# Side-chain swaps in a minibinder against a gamma-butyrobetaine hydroxylase-like domain

The target is a gamma-butyrobetaine hydroxylase-like N-terminal domain-containing protein from the Bacteroidota/Chlorobiota group. The sequence shown may be just one domain of it.

Target sequence: MQPRSIRKISPLEIEIEWNDAHRSRFTLKQLRHICPCAGCQGEDILLHHVPPAQKTNSPEQYNLNEINQVGSYAVQITWGDGHNAGIYTWNYLSDNCSCEVCSSKRSELNFKN

Starting binder, 85 residues: YEMDLNEDFTPEQQKQIDKVDGKSKKKFERLLAEYQQAIQQAKQSGSPKEMARIAKKYDKKMVKVAKENMKQNRKLKRRFRRENS

A model of the two together, with the target as the first chain:
Amino acid sequence: MQPRSIRKISPLEIEIEWNDAHRSRFTLKQLRHICPCAGCQGEDILLHHVPPAQKTNSPEQYNLNEINQVGSYAVQITWGDGHNAGIYTWNYLSDNCSCEVCSSKRSELNFKN
Amino acid sequence: YEMDLNEDFTPEQQKQIDKVDGKSKKKFERLLAEYQQAIQQAKQSGSPKEMARIAKKYDKKMVKVAKENMKQNRKLKRRFRRENS
């Protein structure tokens, strides 16, 4: 799945139009929360006590400073607190979208398991 | 803010763009796999400091791959826009 455009549609939301014309919307809080970098994700398989490497309570962490395209496969987001380690692939963004089209595609892919 | 990803390049130009971006994607995926292996080894020690150091190291490497690709991709597209004008 490839995007056609990415737009900030309000002070708090961005919208991705995909090449099949459907649209995904994300709040800035959601995008910051799902940041895929190792520091923000922590290690889920570390079950008991290892927190994410980066922790911040700055409200600027939810401010969108910059989005830059990374090749044909991702965007890098730079946040107001300076965090820029997140490289969001198109598949990662689609996997985290709750719209009907993206959810249906995940159900089809997960059918094998 | 708006990013338009629907720019028309010739098939030959698109092939060159795809090659540059494909190499970057492979580097990114290799670094992700290396990170996962390093973090698994660090888990055996159970050290949060070691795991945090590995996460920071690989996040920096992945950002560097992204920045290198952004420079290469931008340069290539600027050339092709001139050729098509």

The target's site includes the strand from R4 to K8, a surface formed by I67 to Y73 together with A85 and I87, and a patch around A38 and L46. The starting binder pairs a short N-terminal strand with the target's strand and lays two helices over the rest.

All structures and binding effects described here are computed, and none is measured in a laboratory. Each mutant is made from the best design so far, called the incumbent, and compared with it.

## M3I

What happens when M3, in the binder's strand, becomes isoleucine?

Predicted binding is about the same, so the starting design stays the incumbent. I3 keeps the backbone hydrogen bond to target I6 and still rests against I67 and N68, but gives up methionine's packing with I6 and Q69. Binder L5 picks up target S5. Isoleucine suits strands and apparently preserves enough of the nonpolar contact.

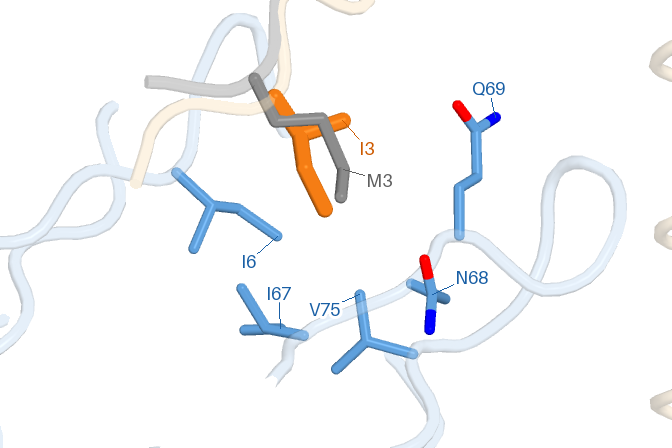
M3I beside target I6, I67, N68 and Q69, with the old side chain gray, the new one orange and target residues blue. Dashes in these pictures mark polar contacts in a single prediction; the text counts only contacts that most of the models share.

## N69H, M70Q and N84R

How does the binder fare with N69H, M70Q and N84R in its second helix?

It scores level with the incumbent and is set aside. H69 leans on target G71 instead of hydrogen-bonding to its backbone. Q70 keeps contact with target V70, trading packing with N68 and Q69 for hydrogen bonds to Q76 and the Q69 backbone. Binder position 84 has no lasting contact either way. Gains and losses may cancel.

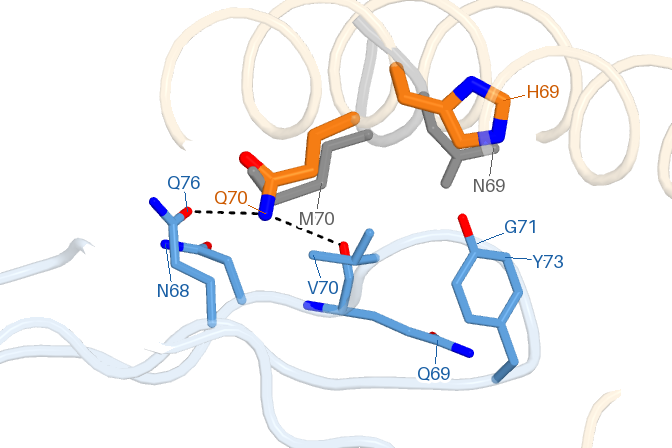
M70Q and N69H near target N68, Q69, V70, G71 and Q76.

## I39Y, D59E and K67H

What do I39Y in the first helix and D59E and K67H in the second do?

Together they are predicted to impair binding. Y39 reaches target I45 and H67 hydrogen-bonds to target Q76, but E59 loses aspartate's contact with target A85 and its hydrogen bond to the G39 backbone. Binder Y35 and A55 also leave target A38. The longer glutamate may fit this patch poorly, though its effect is not isolated.

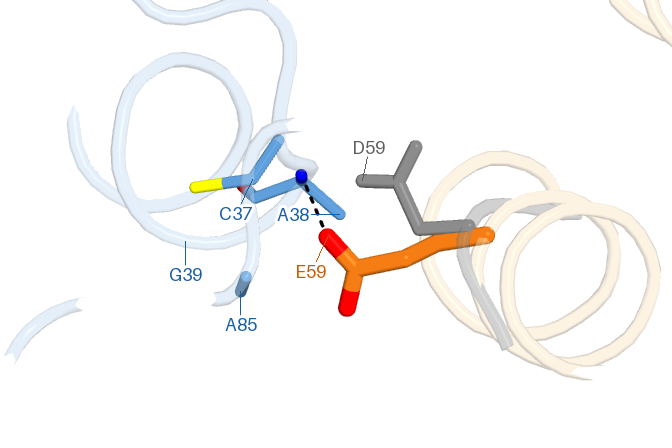
D59E by target C37, A38, G39 and A85, with the old binder laid onto the new pose.

## M3Q, D59N and V63L

What follows from M3Q in the strand, with D59N and V63L in the second helix?

The modelled interaction gets weaker. Q3 keeps the strand pairing and hydrogen-bonds to the target's I67 backbone, but loses methionine's packing. N59 touches only target C37, without the hydrogen bonds to A38 and G39. L63 adds target I87, while other binder residues let go of target A38 and L46. Lost packing at position 3 and lost hydrogen bonds at 59 are both plausible causes.

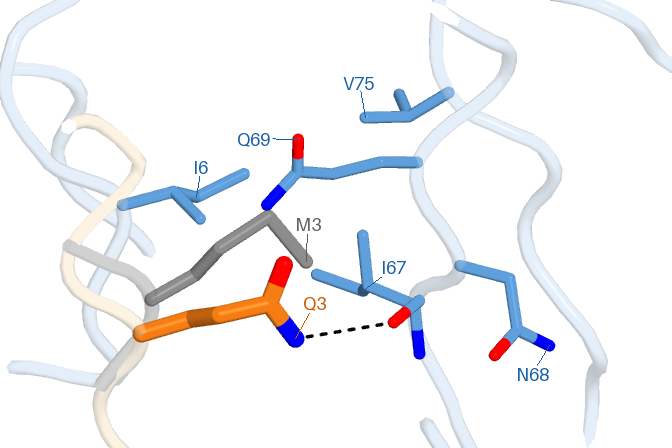
M3Q among target I6, I67, N68, Q69 and V75.

## K25Q, F28Y and V63T

How do the helices take K25Q, F28Y and V63T?

This mutant scores below the incumbent. Q25 still meets target Y73, and Y28 meets Y73 and I87 as phenylalanine does, but T63 only grazes target A85, where valine sits snugly. Adding hydroxyl groups to nonpolar contacts may be costly, although no single swap can be blamed.

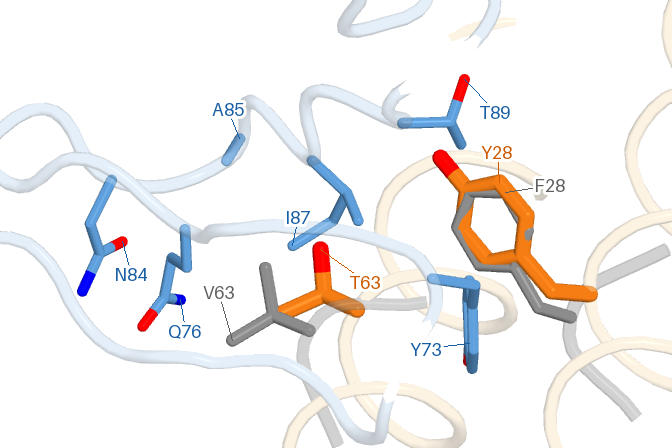
F28Y and V63T with target Y73, A85, I87 and nearby residues.

## N69K

What if N69 in the binder's second helix becomes lysine?

Predicted binding is far weaker. Asparagine hydrogen-bonds to the backbone of target G71, whereas the mutant cannot be placed reliably on the target, so its contacts are unknown. Histidine is tolerated here in an earlier combination without that bond, which suggests that lysine's length or charge matters more than the bond alone.

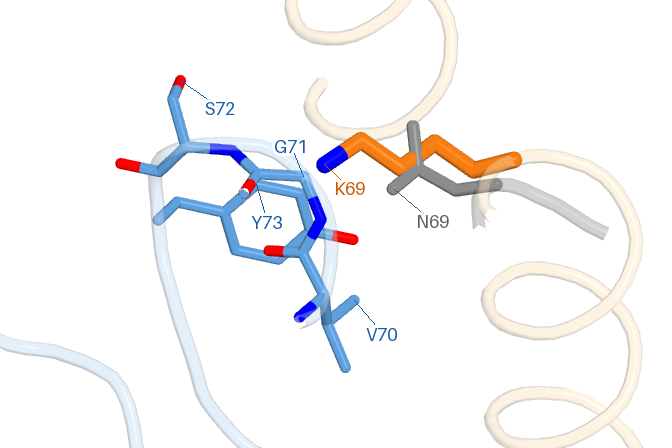
N69K laid onto the earlier design's pose, near target V70, G71, S72 and Y73.

## M70I

What does the neighboring swap M70I do?

The modelled interaction gets stronger, and this mutant becomes the incumbent. Like methionine, I70 lies against target N68 and V70, but it exchanges Q69 for Q76. A branched, less flexible nonpolar side chain may fit this part of the target's strands more closely and give up less freedom on binding.

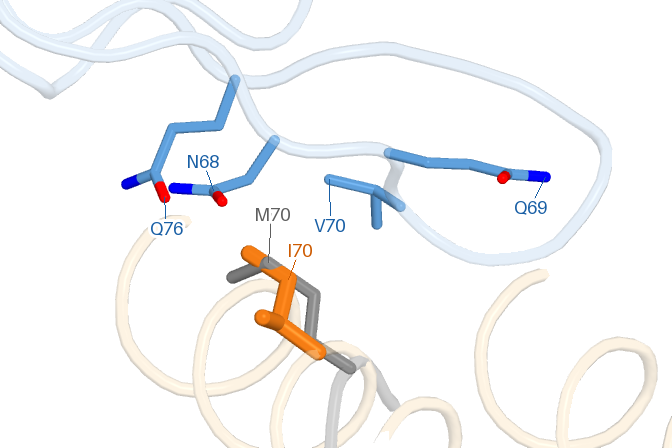
M70I against target N68, Q69, V70 and Q76.

## Y1N, K25Y and K67Q

With I70 in place, what comes of Y1N at the N-terminus and K25Y and K67Q in the helices?

The combination is predicted to improve binding, and all three swaps join the incumbent. N1 keeps the backbone hydrogen bond to target K8 and now rests on that residue, dropping tyrosine's contacts with target L64, N65 and I67. Y25 takes over lysine's contact with target Y73, perhaps offering a broader aromatic surface. Q67, like lysine, only brushes target Q76 and N84. Which swap helps is unresolved.

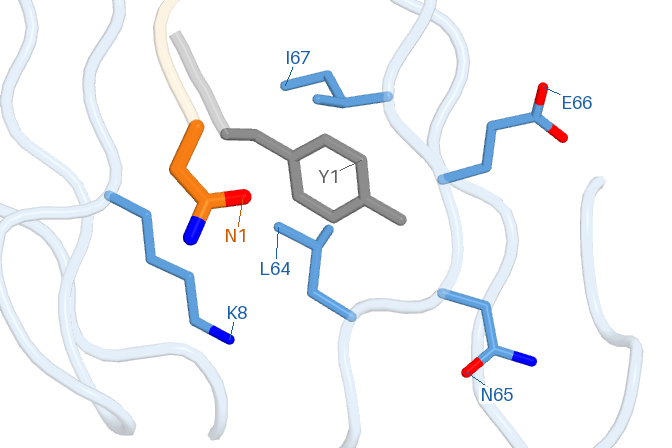
Y1N near target K8, L64, N65 and I67.

## M3I on the updated incumbent

How does M3I behave in this setting?

Predicted binding hardly moves, and M3 stays. Isoleucine holds the strand pairing and contacts with target I67, N68 and Q69, but loses side-chain contact with I6 and V75. Binder L5 gains target W90, which may compensate.

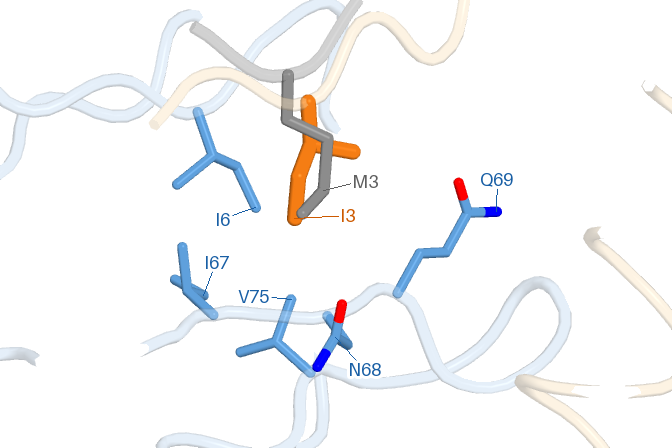
M3I with target I6, I67, N68, Q69 and V75.

## M3I, A52I and K77Y

What if M3I comes with A52I and K77Y in the second helix?

The mutant scores about even with the incumbent and is not kept. I3 again loses packing with target I6 and V75, and binder L5 also leaves I6. I52 makes a new contact with target V50, while Y77 skims target Q69 just as lysine does. The extra contact brings no net gain in this combination.

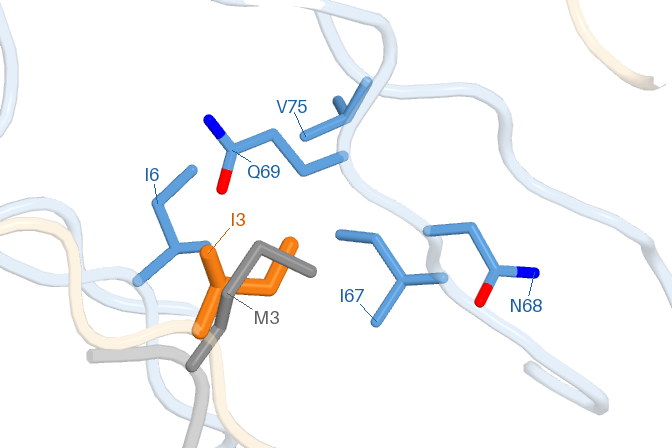
The M3I swap of this mutant, beside target I6, I67, N68, Q69 and V75.

## E2H, M3I and Q16K

Where do E2H and M3I in the strand, plus Q16K in the first helix, leave the design?

The modelled interaction is essentially unchanged, so the incumbent stands. H2 stays against target R7 but loses glutamate's salt bridge, I3 behaves as before, and K16 has no steady partner. Binder N1 and L5 gain target I67 and W90, respectively. The salt bridge seems dispensable here.

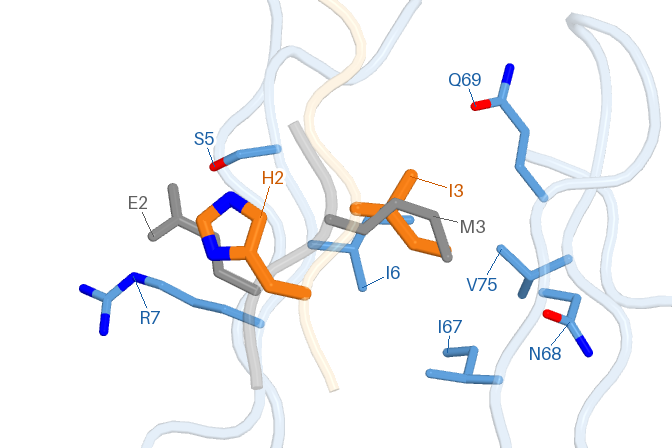
M3I and E2H near target I6, R7, I67 and Q69.

## Q67P, I70V and R74P

How does the second helix respond to Q67P, I70V and R74P?

This mutant scores far below the incumbent, with no trustworthy bound arrangement. In the incumbent, I70 sits on target N68, V70 and Q76, while binder R74 forms a salt bridge with target E66 and a hydrogen bond with N68. Proline lacks the backbone NH that a helix relies on, so two of them probably distort this stretch. Valine's share is unknown.

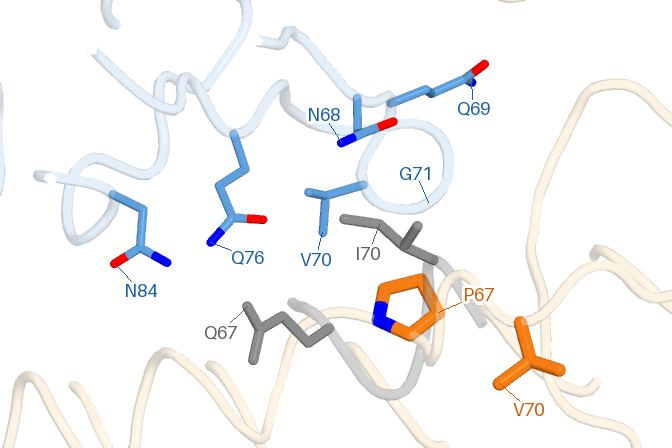
I70V and Q67P laid onto the earlier design's pose, near target N68, V70, Q76 and N84.

## K60A

What is the effect of K60A in the second helix?

It makes no real difference to predicted binding, and K60 remains. Neither lysine nor alanine steadily touches the target, and both suit a helix.

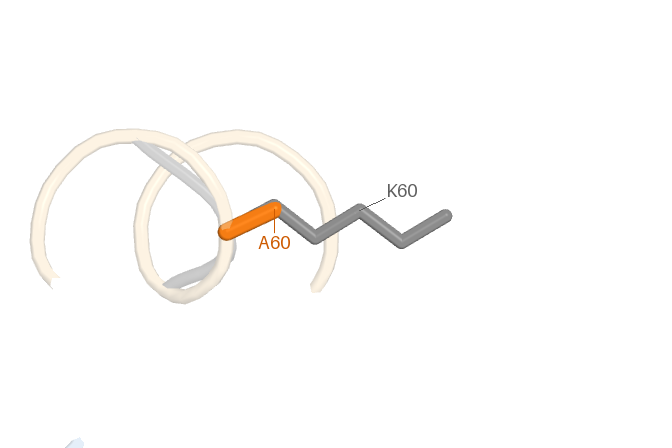
K60A, with no target residue close enough to be drawn.

## E2R

What happens when E2R reverses a charge in the binder's strand?

The mutant scores on a par with the incumbent, which keeps E2. Arginine still lies against target R7, but like charges now sit together in place of a salt bridge. Binder L5 gains target W90. As with histidine, the result suggests that this charge pair contributes little.

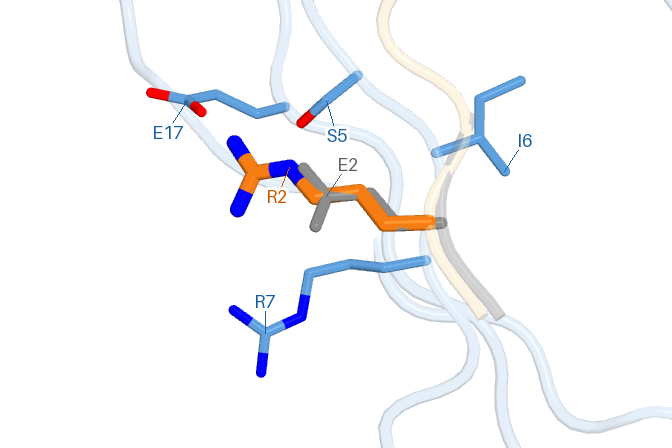
E2R beside target S5, I6, R7 and E17.

## Q67P

What does Q67P do on its own?

It is predicted to impair binding, though less severely than with I70V and R74P. The faint contacts with target Q76 and N84 vanish, and binder I70 loses Q76 too. Binder Y58, M62 and A66 gain target A38, I87 and Q76, respectively. These shifts along the helix suggest that proline disturbs its shape.

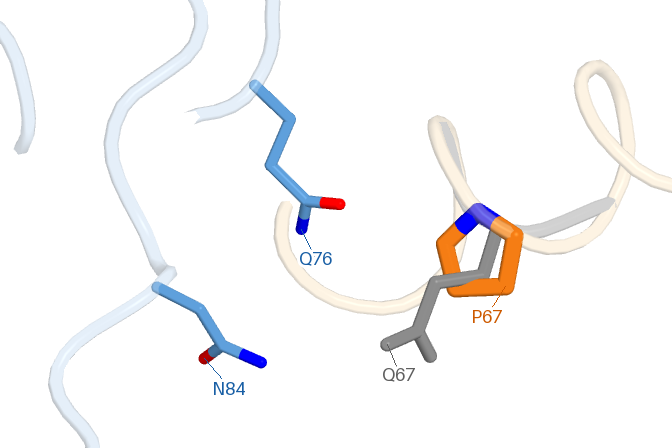
Q67P near target Q76 and N84.

## K77Y

How does K77Y fare by itself?

Predicted binding stays much the same, and the swap is dropped. Lysine only grazes target Q69 and tyrosine finds no lasting contact, so this second-helix position seems peripheral.

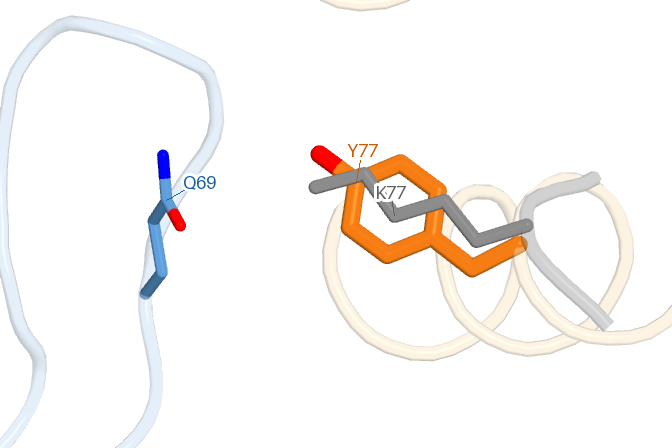
K77Y near target Q69.

## D21T, Y25I and V65Y

What results from D21T and Y25I in the first helix, with V65Y in the second?

Predicted binding is weaker, despite new contacts. T21 adds target S72 to G71, I25 still touches target Y73, and Y65 meets target V70 and hydrogen-bonds to Y73. Meanwhile binder S24 loses its packing with Y73, as does M3 with target I6. A poorer fit around Y73 is possible, but the contacts do not clearly explain the outcome.

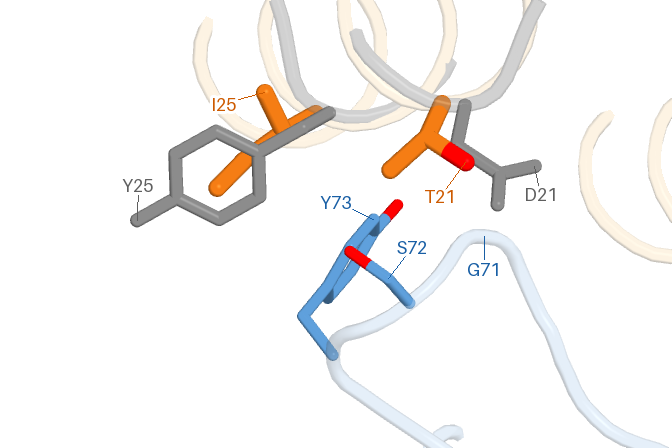
D21T and Y25I beside target G71, S72 and Y73.

## I54V

What changes when I54V shortens a side chain in the second helix?

The modelled interaction holds steady, and the incumbent is retained. Neither residue has a stable contact with the target, and the binder apparently tolerates the small loss of bulk.

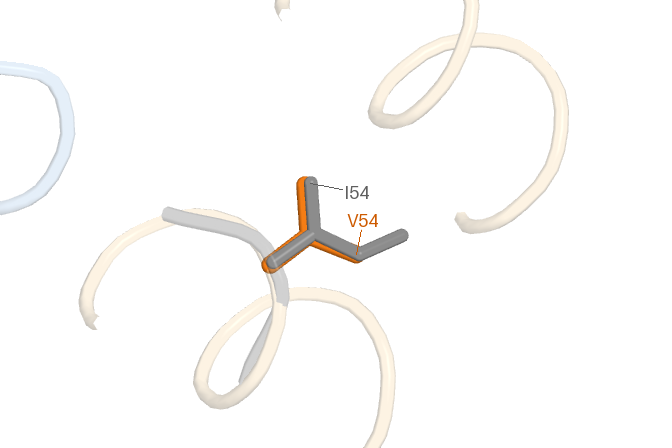
I54V, with no target residue near enough to appear.

## The best design

The best design carries M70I together with Y1N, K25Y and K67Q. Its predicted binding is far stronger than that of the starting design, and its interface is modelled with confidence.

Final sequence: NEMDLNEDFTPEQQKQIDKVDGKSYKKFERLLAEYQQAIQQAKQSGSPKEMARIAKKYDKKMVKVAQENIKQNRKLKRRFRRENS

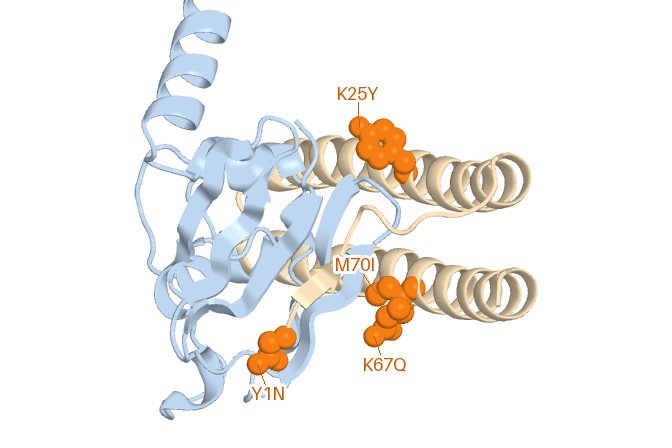
The final complex, with the target pale blue, the binder pale orange and side chains that differ from the start as orange spheres.

## What this target wants from a binder

The predictions favor a binder whose positions 1, 3 and 5 pair through their backbones with target K8, I6 and R4. A nonpolar side chain, methionine or isoleucine, suits position 3, while charge at position 2 matters little.

On the helices, the clearest preference is isoleucine over methionine at 70, against target N68, V70 and Q76. Nearby, the best design has N69 bonded to the backbone of target G71 and R74 paired with target E66. Combined swaps give more tentative support to aromatic Y25 and F28 around target Y73, aspartate at 59 for the backbone of target A38 and G39, and valine at 63 against target A85.

The predictions disfavor lysine at 69 and proline in the contacting stretch of the second helix, and both mutants that replace D59 score lower. Swaps at the outlying positions 54, 60 and 77 change little, and added contacts do not by themselves mean stronger predicted binding.